# Side-chain replacements in a nanobody against carbon monoxide dehydrogenase

The target, carbon monoxide dehydrogenase from Chloroflexota (possibly a single domain of it): MTIRNPSVIWFRYLGGHGYGDITRNATGMKINGSYKLPADPETVWAILLDPDALAKSIPGAQSFTPAGDDAYEVDLSVGVAAIRGNYSGRVEVTDQQPTSSFRLLVEGKGAKGAVNGSALFTLSQGKPGETVVDVEGGGEVAGLFSRVGQRLLGGVAKLLMKQFFGGMKKQVQARVEAAAG

The starting nanobody, numbered sequentially along its chain: EVQLVESGGGLVEAGGSLRLSCVASGLTSSIKAMAWFRQVPGQEREFVSHIWWSSGSTYYADSVKGRFTISRDNAKNAMYLQMNELKPDDTAVYYCAAARDALDTDDIEVLMEFWGQGTQVTVSS

Here is the predicted structure of the unmutated complex.
């Protein structure tokens, strides 16, 4: 099955700018990327959905706490330029098609503003022993983040995804090594 | 908490030279990179050059290679852009920018956290 509406998001911006209110100046952004991981799709699937691997791969993760079925509360300390700061938020995995695709829903809030979004992750066979993971998605940002242009926000998102998949590659390598020994 | 002040812009004839300066103040020990960008009204901001602060390694946009030279003076917390063989196409507002991150990226602009107000460079012909 194909995910037909990858831009569906909804959100709720958790208050935190003084009054705890939902603020308004949202700016949309799009992201995409393609990443290679050194294992077959079944192995990569298991690791991408493993909470321990996720916690170790998310840039700046300080805590990663179960909050229901396939959902997590997250505290982050992000060290990237325009979005540098501390964030709290929620990550949820939905629309799973085992070994093929899933959707990640993200919301977060910090002193500079709020973000919500979703991304479709699609796995396919690369070379033998290799999986290609394609990511496509987008989101909305609010607060001070609305001053940052769409192209620049996309560049930041791409940098964070590169860091995430770098961490995931280490997790895949560790799992493959442990299975061999 | 880093402030950047550009100077050195102005009007110059094609083929001429200008030297731009950018002085950083505030929490300057946090700076990992500085860069020059330029913008023509109605167009996206364009990368010109950057320098990694610790190593002194430099990078240039293809459009300015061989004509522009970026340099730094760590003691003065200053960055310079020597612009030679100026062309009408170099006319723009030039911005100084600084980053606290040393992350590897294809787009150095994503690291730039602090920006100056810009200085106008106009090249007549």
């Amino acid at each position: 099955m194909t995910i037909r509406n990858p831009s569906v998001i909804w959100f709720r911006y958790l208050g935190g700018h003084g009054y705890g209110d939902i603020t308004r100046n949202a700016t949309g952004m799009k992201i995409n990327g393609s990443y290679k991981l050194p294992a077959d799709p079944e192995t990569v699937w298991a690791i991408l959905l493993d909470p321990d691997a996720l916690a170790k791969s998310i840039p700046g993760a300080q805590s990663f706490t179960p909050a229901g079925d396939d959902a997590y509360e997250v505290d982050l300390s992000v060290g990237v330029a325009a979005i540098r700061g501390n964030y709290s938020g929620r990550v949820e995995v939905t629309d799973q098609q085992p070994t093929s695709s899933f959707r990640l829903l993200v919301e977060g809030k910090g002193a500079k503003g709020a973000v919500n979004g979703s991304a479709l992750f699609t796995l396919s066979q690369g070379k033998p022993g290799e999986t290609v993971v394609d990511v496509e998605g987008g989101g909305e940002v609010a607060g001070l983040f609305s001053r940052v242009g769409q192209r620049l926000l996309g560049g930041v998102a791409k940098l964070l995804m590169k860091q995430f998949f770098g961490g995931m590659k280490k997790q895949v390598q560790a799992r493959v090594e442990a299975a061999a020994g | 908490e880093v402030q950047l002040v550009e100077s050195g812009g102005g009007l110059v004839e094609a083929g001429g030279s200008l030297r731009l300066s950018c002085v950083a103040s505030g929490l300057t020990s946090s700076i990992k990179a500085m860069a020059w960008f330029r913008q023509v009204p109605g167009q996206e901001r364009e990368f010109v050059s950057h320098i990694w602060w610790s190593s002194g390694s430099t990078y240039y946009a293809d459009s300015v290679k061989g004509r522009f030279t970026i340099s730094r003076d760590n003691a003065k917390n200053a960055m310079y852009l020597q612009m030679n063989e100026l062309k009408p196409d170099d006319t723009a507002v030039y911005y100084c920018a600084a980053a606290r991150d040393a992350l590897d990226t294809d787009d150095i602009e994503v690291l730039m956290e602090f920006w100056g107000q810009g200085t106008q460079v106009t090249v007549s012909s």

All structures and effects on binding described here are computed predictions, not measurements.

## D101→Y and L103→F

Both positions lie in the binder's CDR3 loop, where D101 forms a salt bridge with the target's R84 and L103 rests against the target's helical residue L159. The variant's predicted grip is looser than that of the starting design.

Neither new side chain can be placed with confidence. Tyrosine gives up the charge that pairs with R84, and phenylalanine may be too bulky beside L159; either could be responsible.

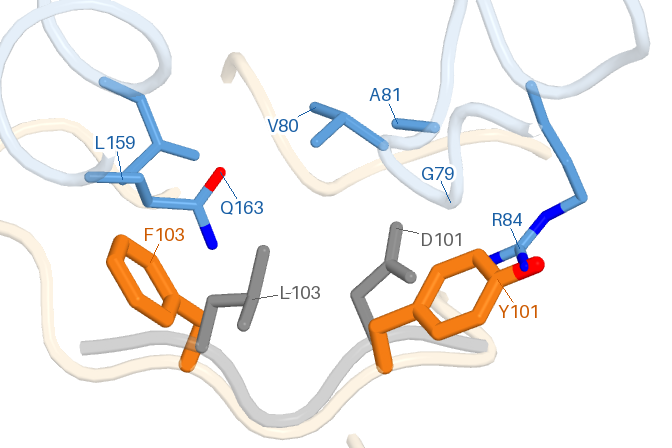
D101→Y and L103→F are laid onto the earlier pose near target residues R84 and L159, with old side chains gray, new ones orange and target residues blue. Dashes in these pictures mark polar contacts in a single prediction; the text counts only contacts that most of the models share.

## D104→N and T105→G

In the binder's CDR3, D104 grazes the target's L159 and K162, and T105 just reaches L159. Together, these replacements make predicted binding weaker.

No reliable pose emerges. Such light contacts explain little, although glycine may make the loop more flexible and so less ready to bind.

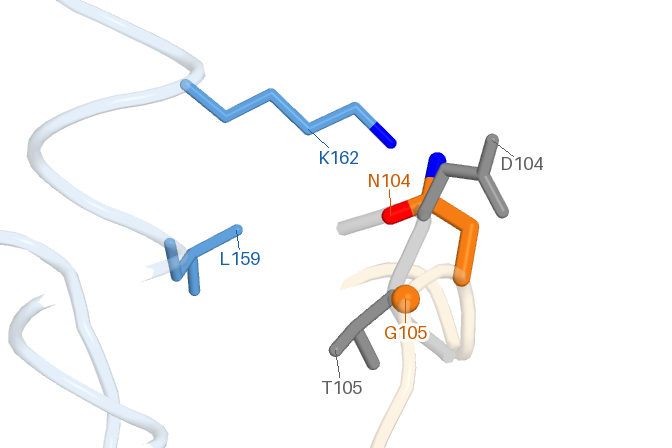
D104→N and T105→G are shown with target residues L159 and K162.

## R100→G and D101→G

Two neighboring CDR3 residues meet the target's R84: R100 lies against it despite their like charges, and D101 pairs with it. Computationally, the binder carrying both glycines compares unfavorably with the starting design.

Its position on the target is uncertain. Any relief from repulsion is probably outweighed by the lost salt bridge or the freedom that consecutive glycines give the backbone.

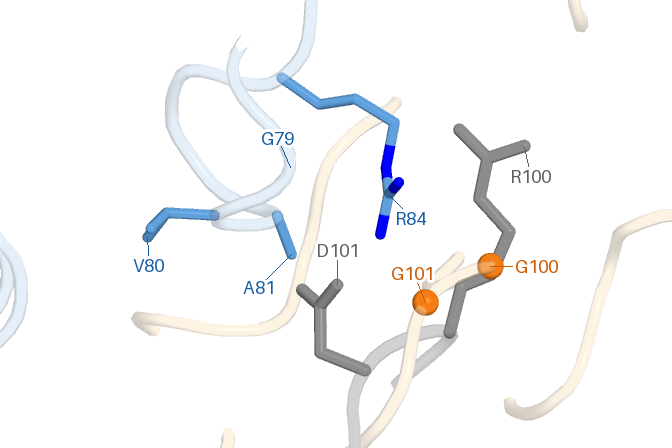
R100→G and D101→G are shown with target residues V80, A81 and R84.

## S55→D and D107→L

The binder's S55, in CDR2, has no lasting contact with the target, while D107, in CDR3, forms a salt bridge with R151 on the target's helix. The modelled grip is tighter than before, and this variant becomes the best design so far.

D55 also makes no stable contact. L107 trades the salt bridge for nonpolar packing against the target's L152, and the binder's V110 gains a backbone-to-backbone hydrogen bond with A82 in the target's loop. Covering L152 plausibly helps, though the two replacements are not tested apart.

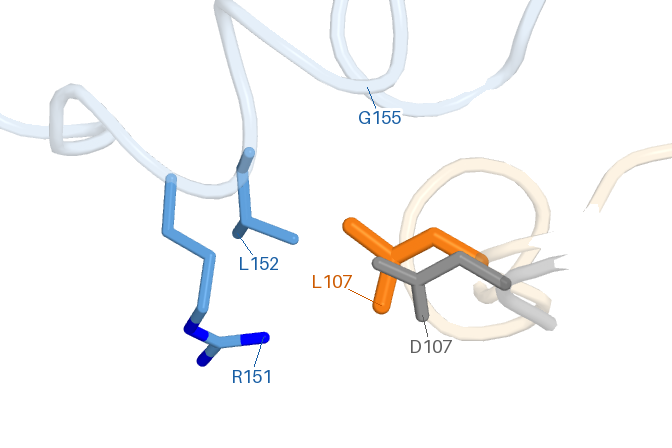
D107→L is shown with target residues R151, L152 and G155.

## D101→N and V110→F

The binder's D101 pairs with the target's R84. V110, also in CDR3, sits against the target's G155 and V156 while bonding to the backbone of A82. These replacements make predicted binding much weaker than in the best design so far.

The arrangement of the complex becomes doubtful. Asparagine keeps aspartate's shape but loses its charge, and a phenyl ring may not fit between the target's helix and loop.

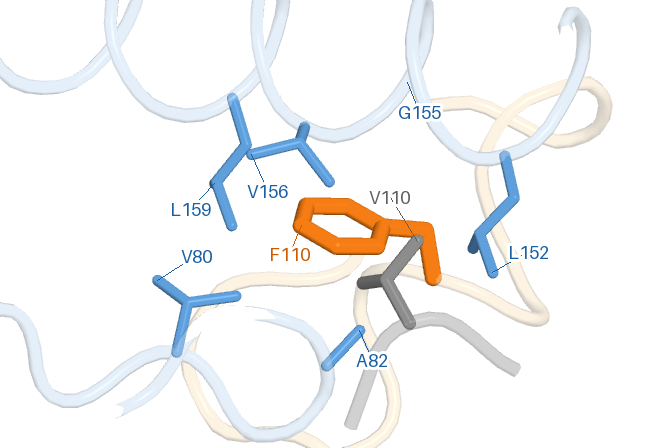
V110→F is shown with target residues V80, A82, G155 and V156.

## T105→N and L107→Y

In the best design so far, the binder's T105 presses against the target's L159, and L107 against L152. Computationally, the variant binds less well.

Its contacts cannot be assigned with confidence. Asparagine lacks threonine's methyl group, and tyrosine puts a broad, rigid ring in place of leucine, so either might disturb packing along the helix.

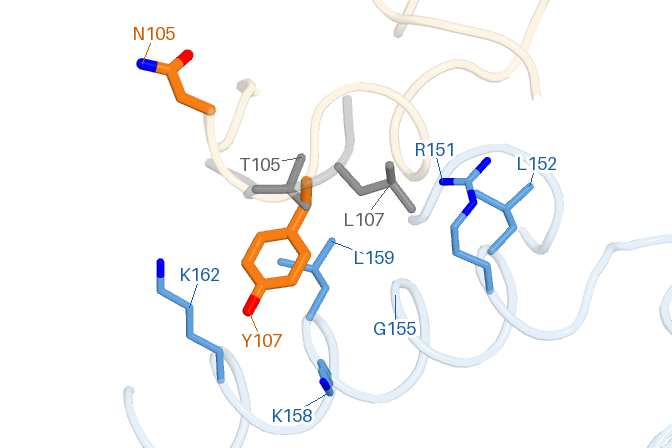
T105→N and L107→Y are shown with target residues R151, L152 and L159.

## L107→E and V110→I

The binder's L107 covers the target's L152, while V110 touches G155 and V156 and bonds to the backbone of A82. The variant's predicted grip is tighter, and both replacements are carried forward.

E107 restores the salt bridge with the target's R151 and also packs against R151 and L152. I110 keeps valine's contacts and extends to the target's V80, L152 and L159. Glutamate seems long enough to supply both charge and packing, and isoleucine's extra carbon appears to fill the space between helix and loop. Their separate contributions are unknown.

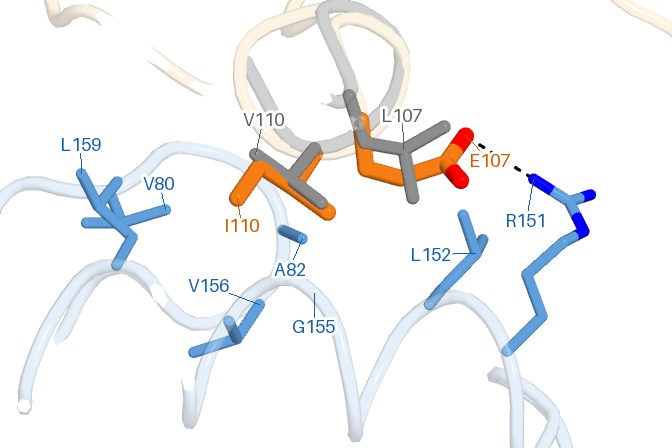
L107→E and V110→I are shown with target residues V80, A82, R151, L152, V156 and L159.

## L103→I and E107→D

The binder's L103 lies against the target's L159, and E107 engages both R151 and L152. This pair of conservative replacements makes predicted binding weaker than in the best design so far.

I103 still meets L159. D107 keeps the salt bridge but loses the packing, and the binder's framework residue R45 loses a backbone hydrogen bond to R151. The shorter acid is the likelier cause, although isoleucine's different branching may also matter.

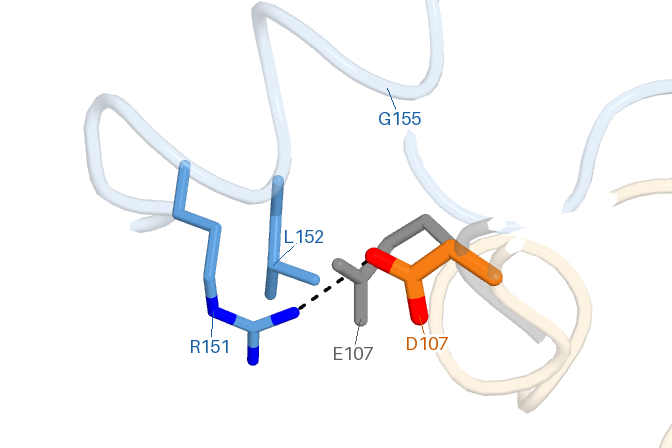
E107→D is shown with target residues R151, L152 and G155.

## D104→K

In the best design so far, the binder's D104 forms a salt bridge with the target's K162. Computationally, the binder with this charge reversed compares favorably, and it becomes the new best design so far.

K104 only brushes L159 and K162, but the binder's I110 gains another backbone hydrogen bond, to the target's A81. The local contacts do not explain the gain. Releasing the salt bridge may let CDR3 settle closer to the target's loop.

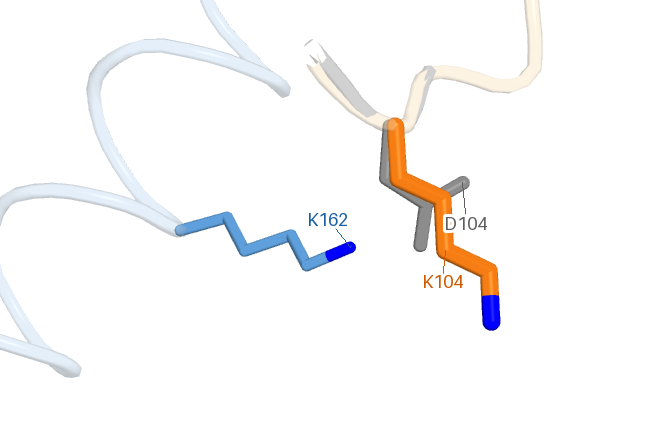
D104→K is shown with target residue K162.

## A33→L and L103→P

The binder's A33, in CDR1, makes no persistent target contact, and L103 rests on the target's L159. The variant's modelled grip is tighter than before, so both replacements are kept.

L33 likewise has no regular partner on the target, and P103 maintains the contact with L159. Elsewhere, the binder's I110 picks up packing against G155, and its E113 against R84. Proline may stiffen CDR3 in a suitable shape, or leucine may support the loop from within the nanobody.

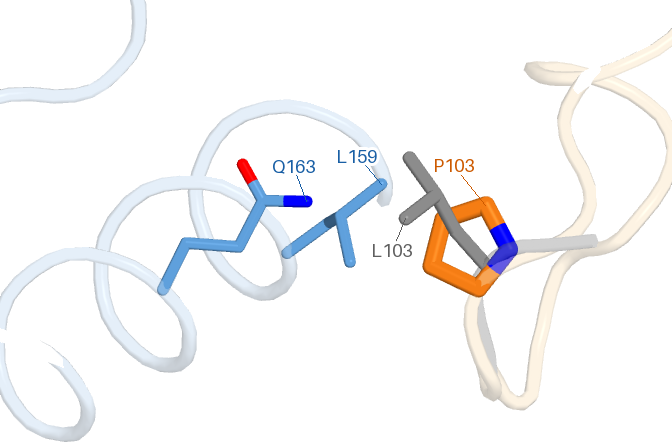
L103→P is shown with target residues L159 and Q163.

## P103→V and I110→T

The binder's P103 touches the target's L159. I110 nestles among the target's V80, A82, L152, G155, V156 and L159, and bonds to the backbone of A81 and A82. These replacements make predicted binding much weaker than in the best design so far.

No dependable pose remains. Threonine is smaller than isoleucine and would bring a hydroxyl into nonpolar surroundings, a likely penalty. Valine also removes proline's restraint on the loop.

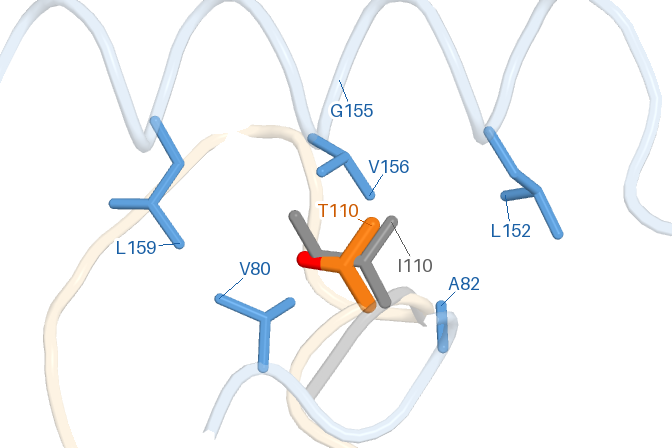
I110→T is laid onto the earlier pose with target residues V80, A82, L152, V156 and L159.

## T105→S and E109→Q

The binder's T105 makes only glancing contact with the target's L159, whereas E109, also in CDR3, pairs with R151 and lies against L152. Computationally, this variant binds far less well than the best design so far.

The binder cannot be positioned reliably. Glutamine preserves glutamate's size without its charge, which points to the lost salt bridge, though threonine's missing methyl group could contribute.

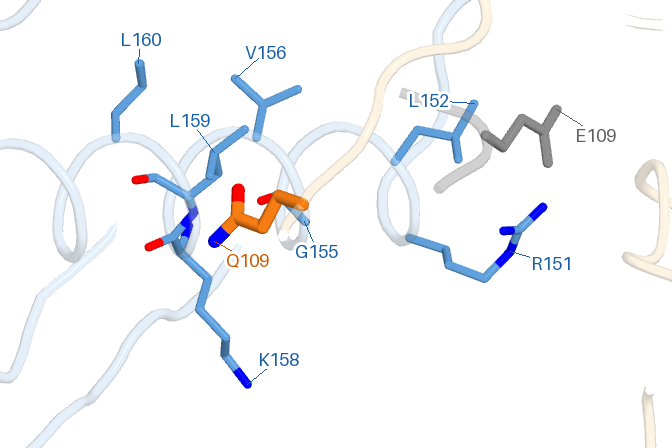
E109→Q is laid onto the earlier pose with target residues R151, L152 and G155.

## E107→F

The binder's E107 packs against the target's R151 and L152 and forms a salt bridge with R151. With phenylalanine here, the predicted grip is much looser.

F107 retains the packing and reaches the target's G155, but cannot form the salt bridge. Added contact evidently does not compensate. Since uncharged leucine is accommodated here in an earlier design, the ring's shape may matter alongside the lost charge.

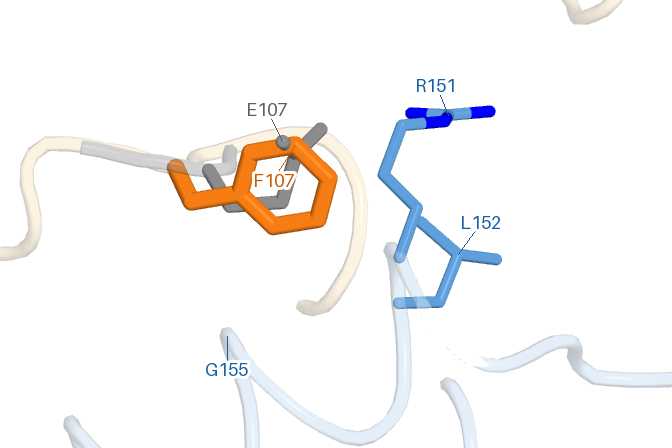
E107→F is shown with target residues R151, L152 and G155.

## E107→R and E109→W

Both binder glutamates pair with the target's R151 and touch L152. Replacing them with arginine and tryptophan makes predicted binding much weaker than in the best design so far.

The resulting pose is uncertain. Neither side chain can form a salt bridge with R151; arginine would be expected to repel it, and tryptophan may crowd the helix.

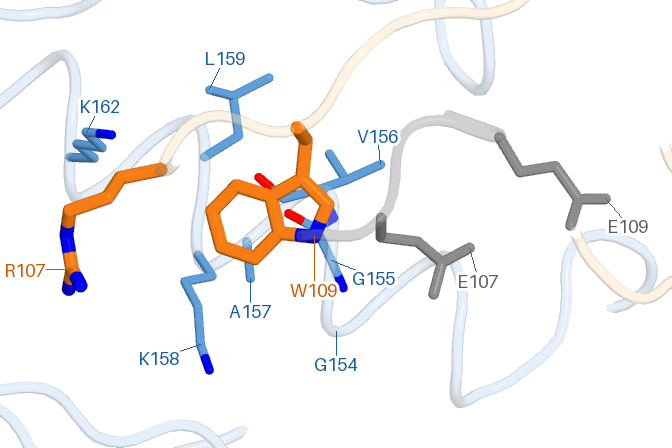
E107→R and E109→W are laid onto the earlier pose with target residues G155, V156, K158 and L159.

## E109→R

The binder's E109 lies against the target's L152 and offers its carboxylate to R151. Computationally, the binder carrying arginine here compares very unfavorably with the best design so far.

It has no well-defined placement on the target. This single replacement isolates the importance of position 109, where an attraction to R151 probably turns into repulsion.

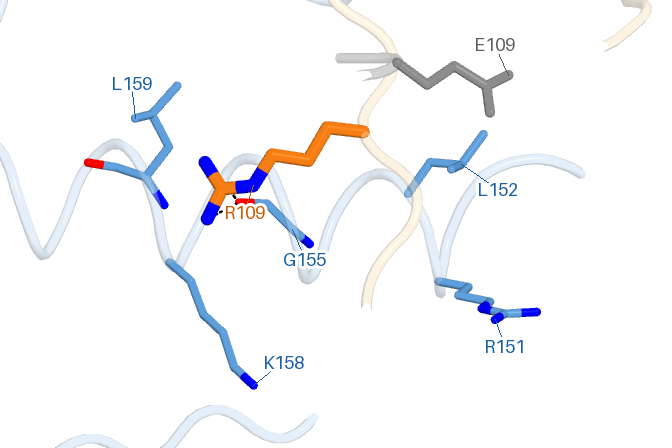
E109→R is shown with target residues R151, L152 and K158.

## E107→Y and E109→I

The binder's E107 and E109 each combine a salt bridge to the target's R151 with packing on L152. The variant's predicted grip is much looser than that of the best design so far.

The new contacts cannot be established. Tyrosine and isoleucine offer nonpolar surface for L152, but this apparently cannot substitute for the two acids beside R151.

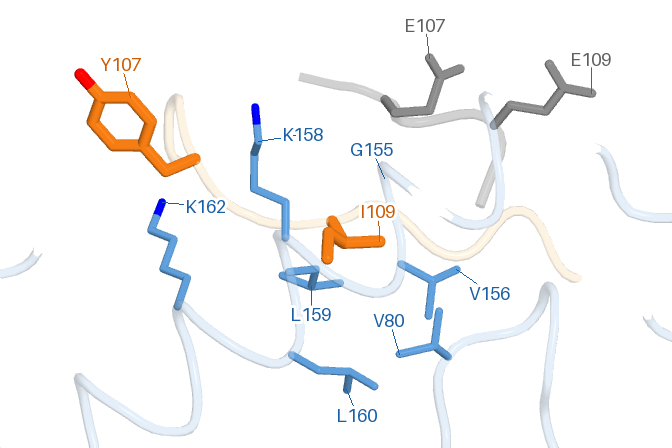
E107→Y and E109→I are laid onto the earlier pose with target residues G155, V156, K158 and L159.

## What the target wants from a binder

The best design overall carries A33→L, S55→D, L103→P, D104→K, D107→E and V110→I. It is predicted to bind far better than the starting nanobody, through a confidently modelled interface.

Its sequence is: EVQLVESGGGLVEAGGSLRLSCVASGLTSSIKLMAWFRQVPGQEREFVSHIWWSDGSTYYADSVKGRFTISRDNAKNAMYLQMNELKPDDTAVYYCAAARDAPKTDEIEILMEFWGQGTQVTVSS

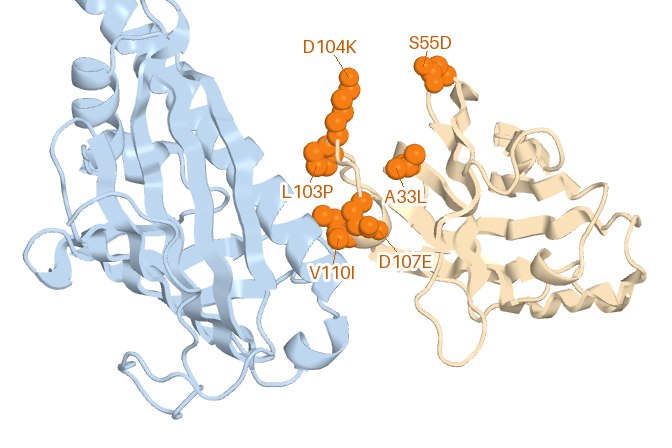
The final complex is shown with the target pale blue, the binder pale orange and side chains that differ from the start as orange spheres.

The predictions favor acidic side chains around the target's R151. The binder's E107 and E109 supply both charge and packing against L152, supported by a salt bridge from framework E44 and a backbone hydrogen bond from R45. Every variant that replaces E109 is predicted to bind much more weakly.

Between the target's helix and its V80–A82 loop, the predictions favor a medium-sized aliphatic residue. The binder's I110 fills this role while its backbone bonds to A81 and A82. Nearby, P103 provides a compact contact with the target's L159, and lysine is preferred to aspartate at binder position 104, despite the lost salt bridge.

The binder's E113 pairs with the target's R84. D101 also appears worth keeping, although it is only replaced alongside other residues and its salt bridge is absent from the final interface.

The predictions argue against aromatic rings at binder position 107 and against reversing the charge at 109. On the evidence of paired replacements, they also disfavor a neutral residue at 109, a bulky or polar one at 110, and new glycines in CDR3.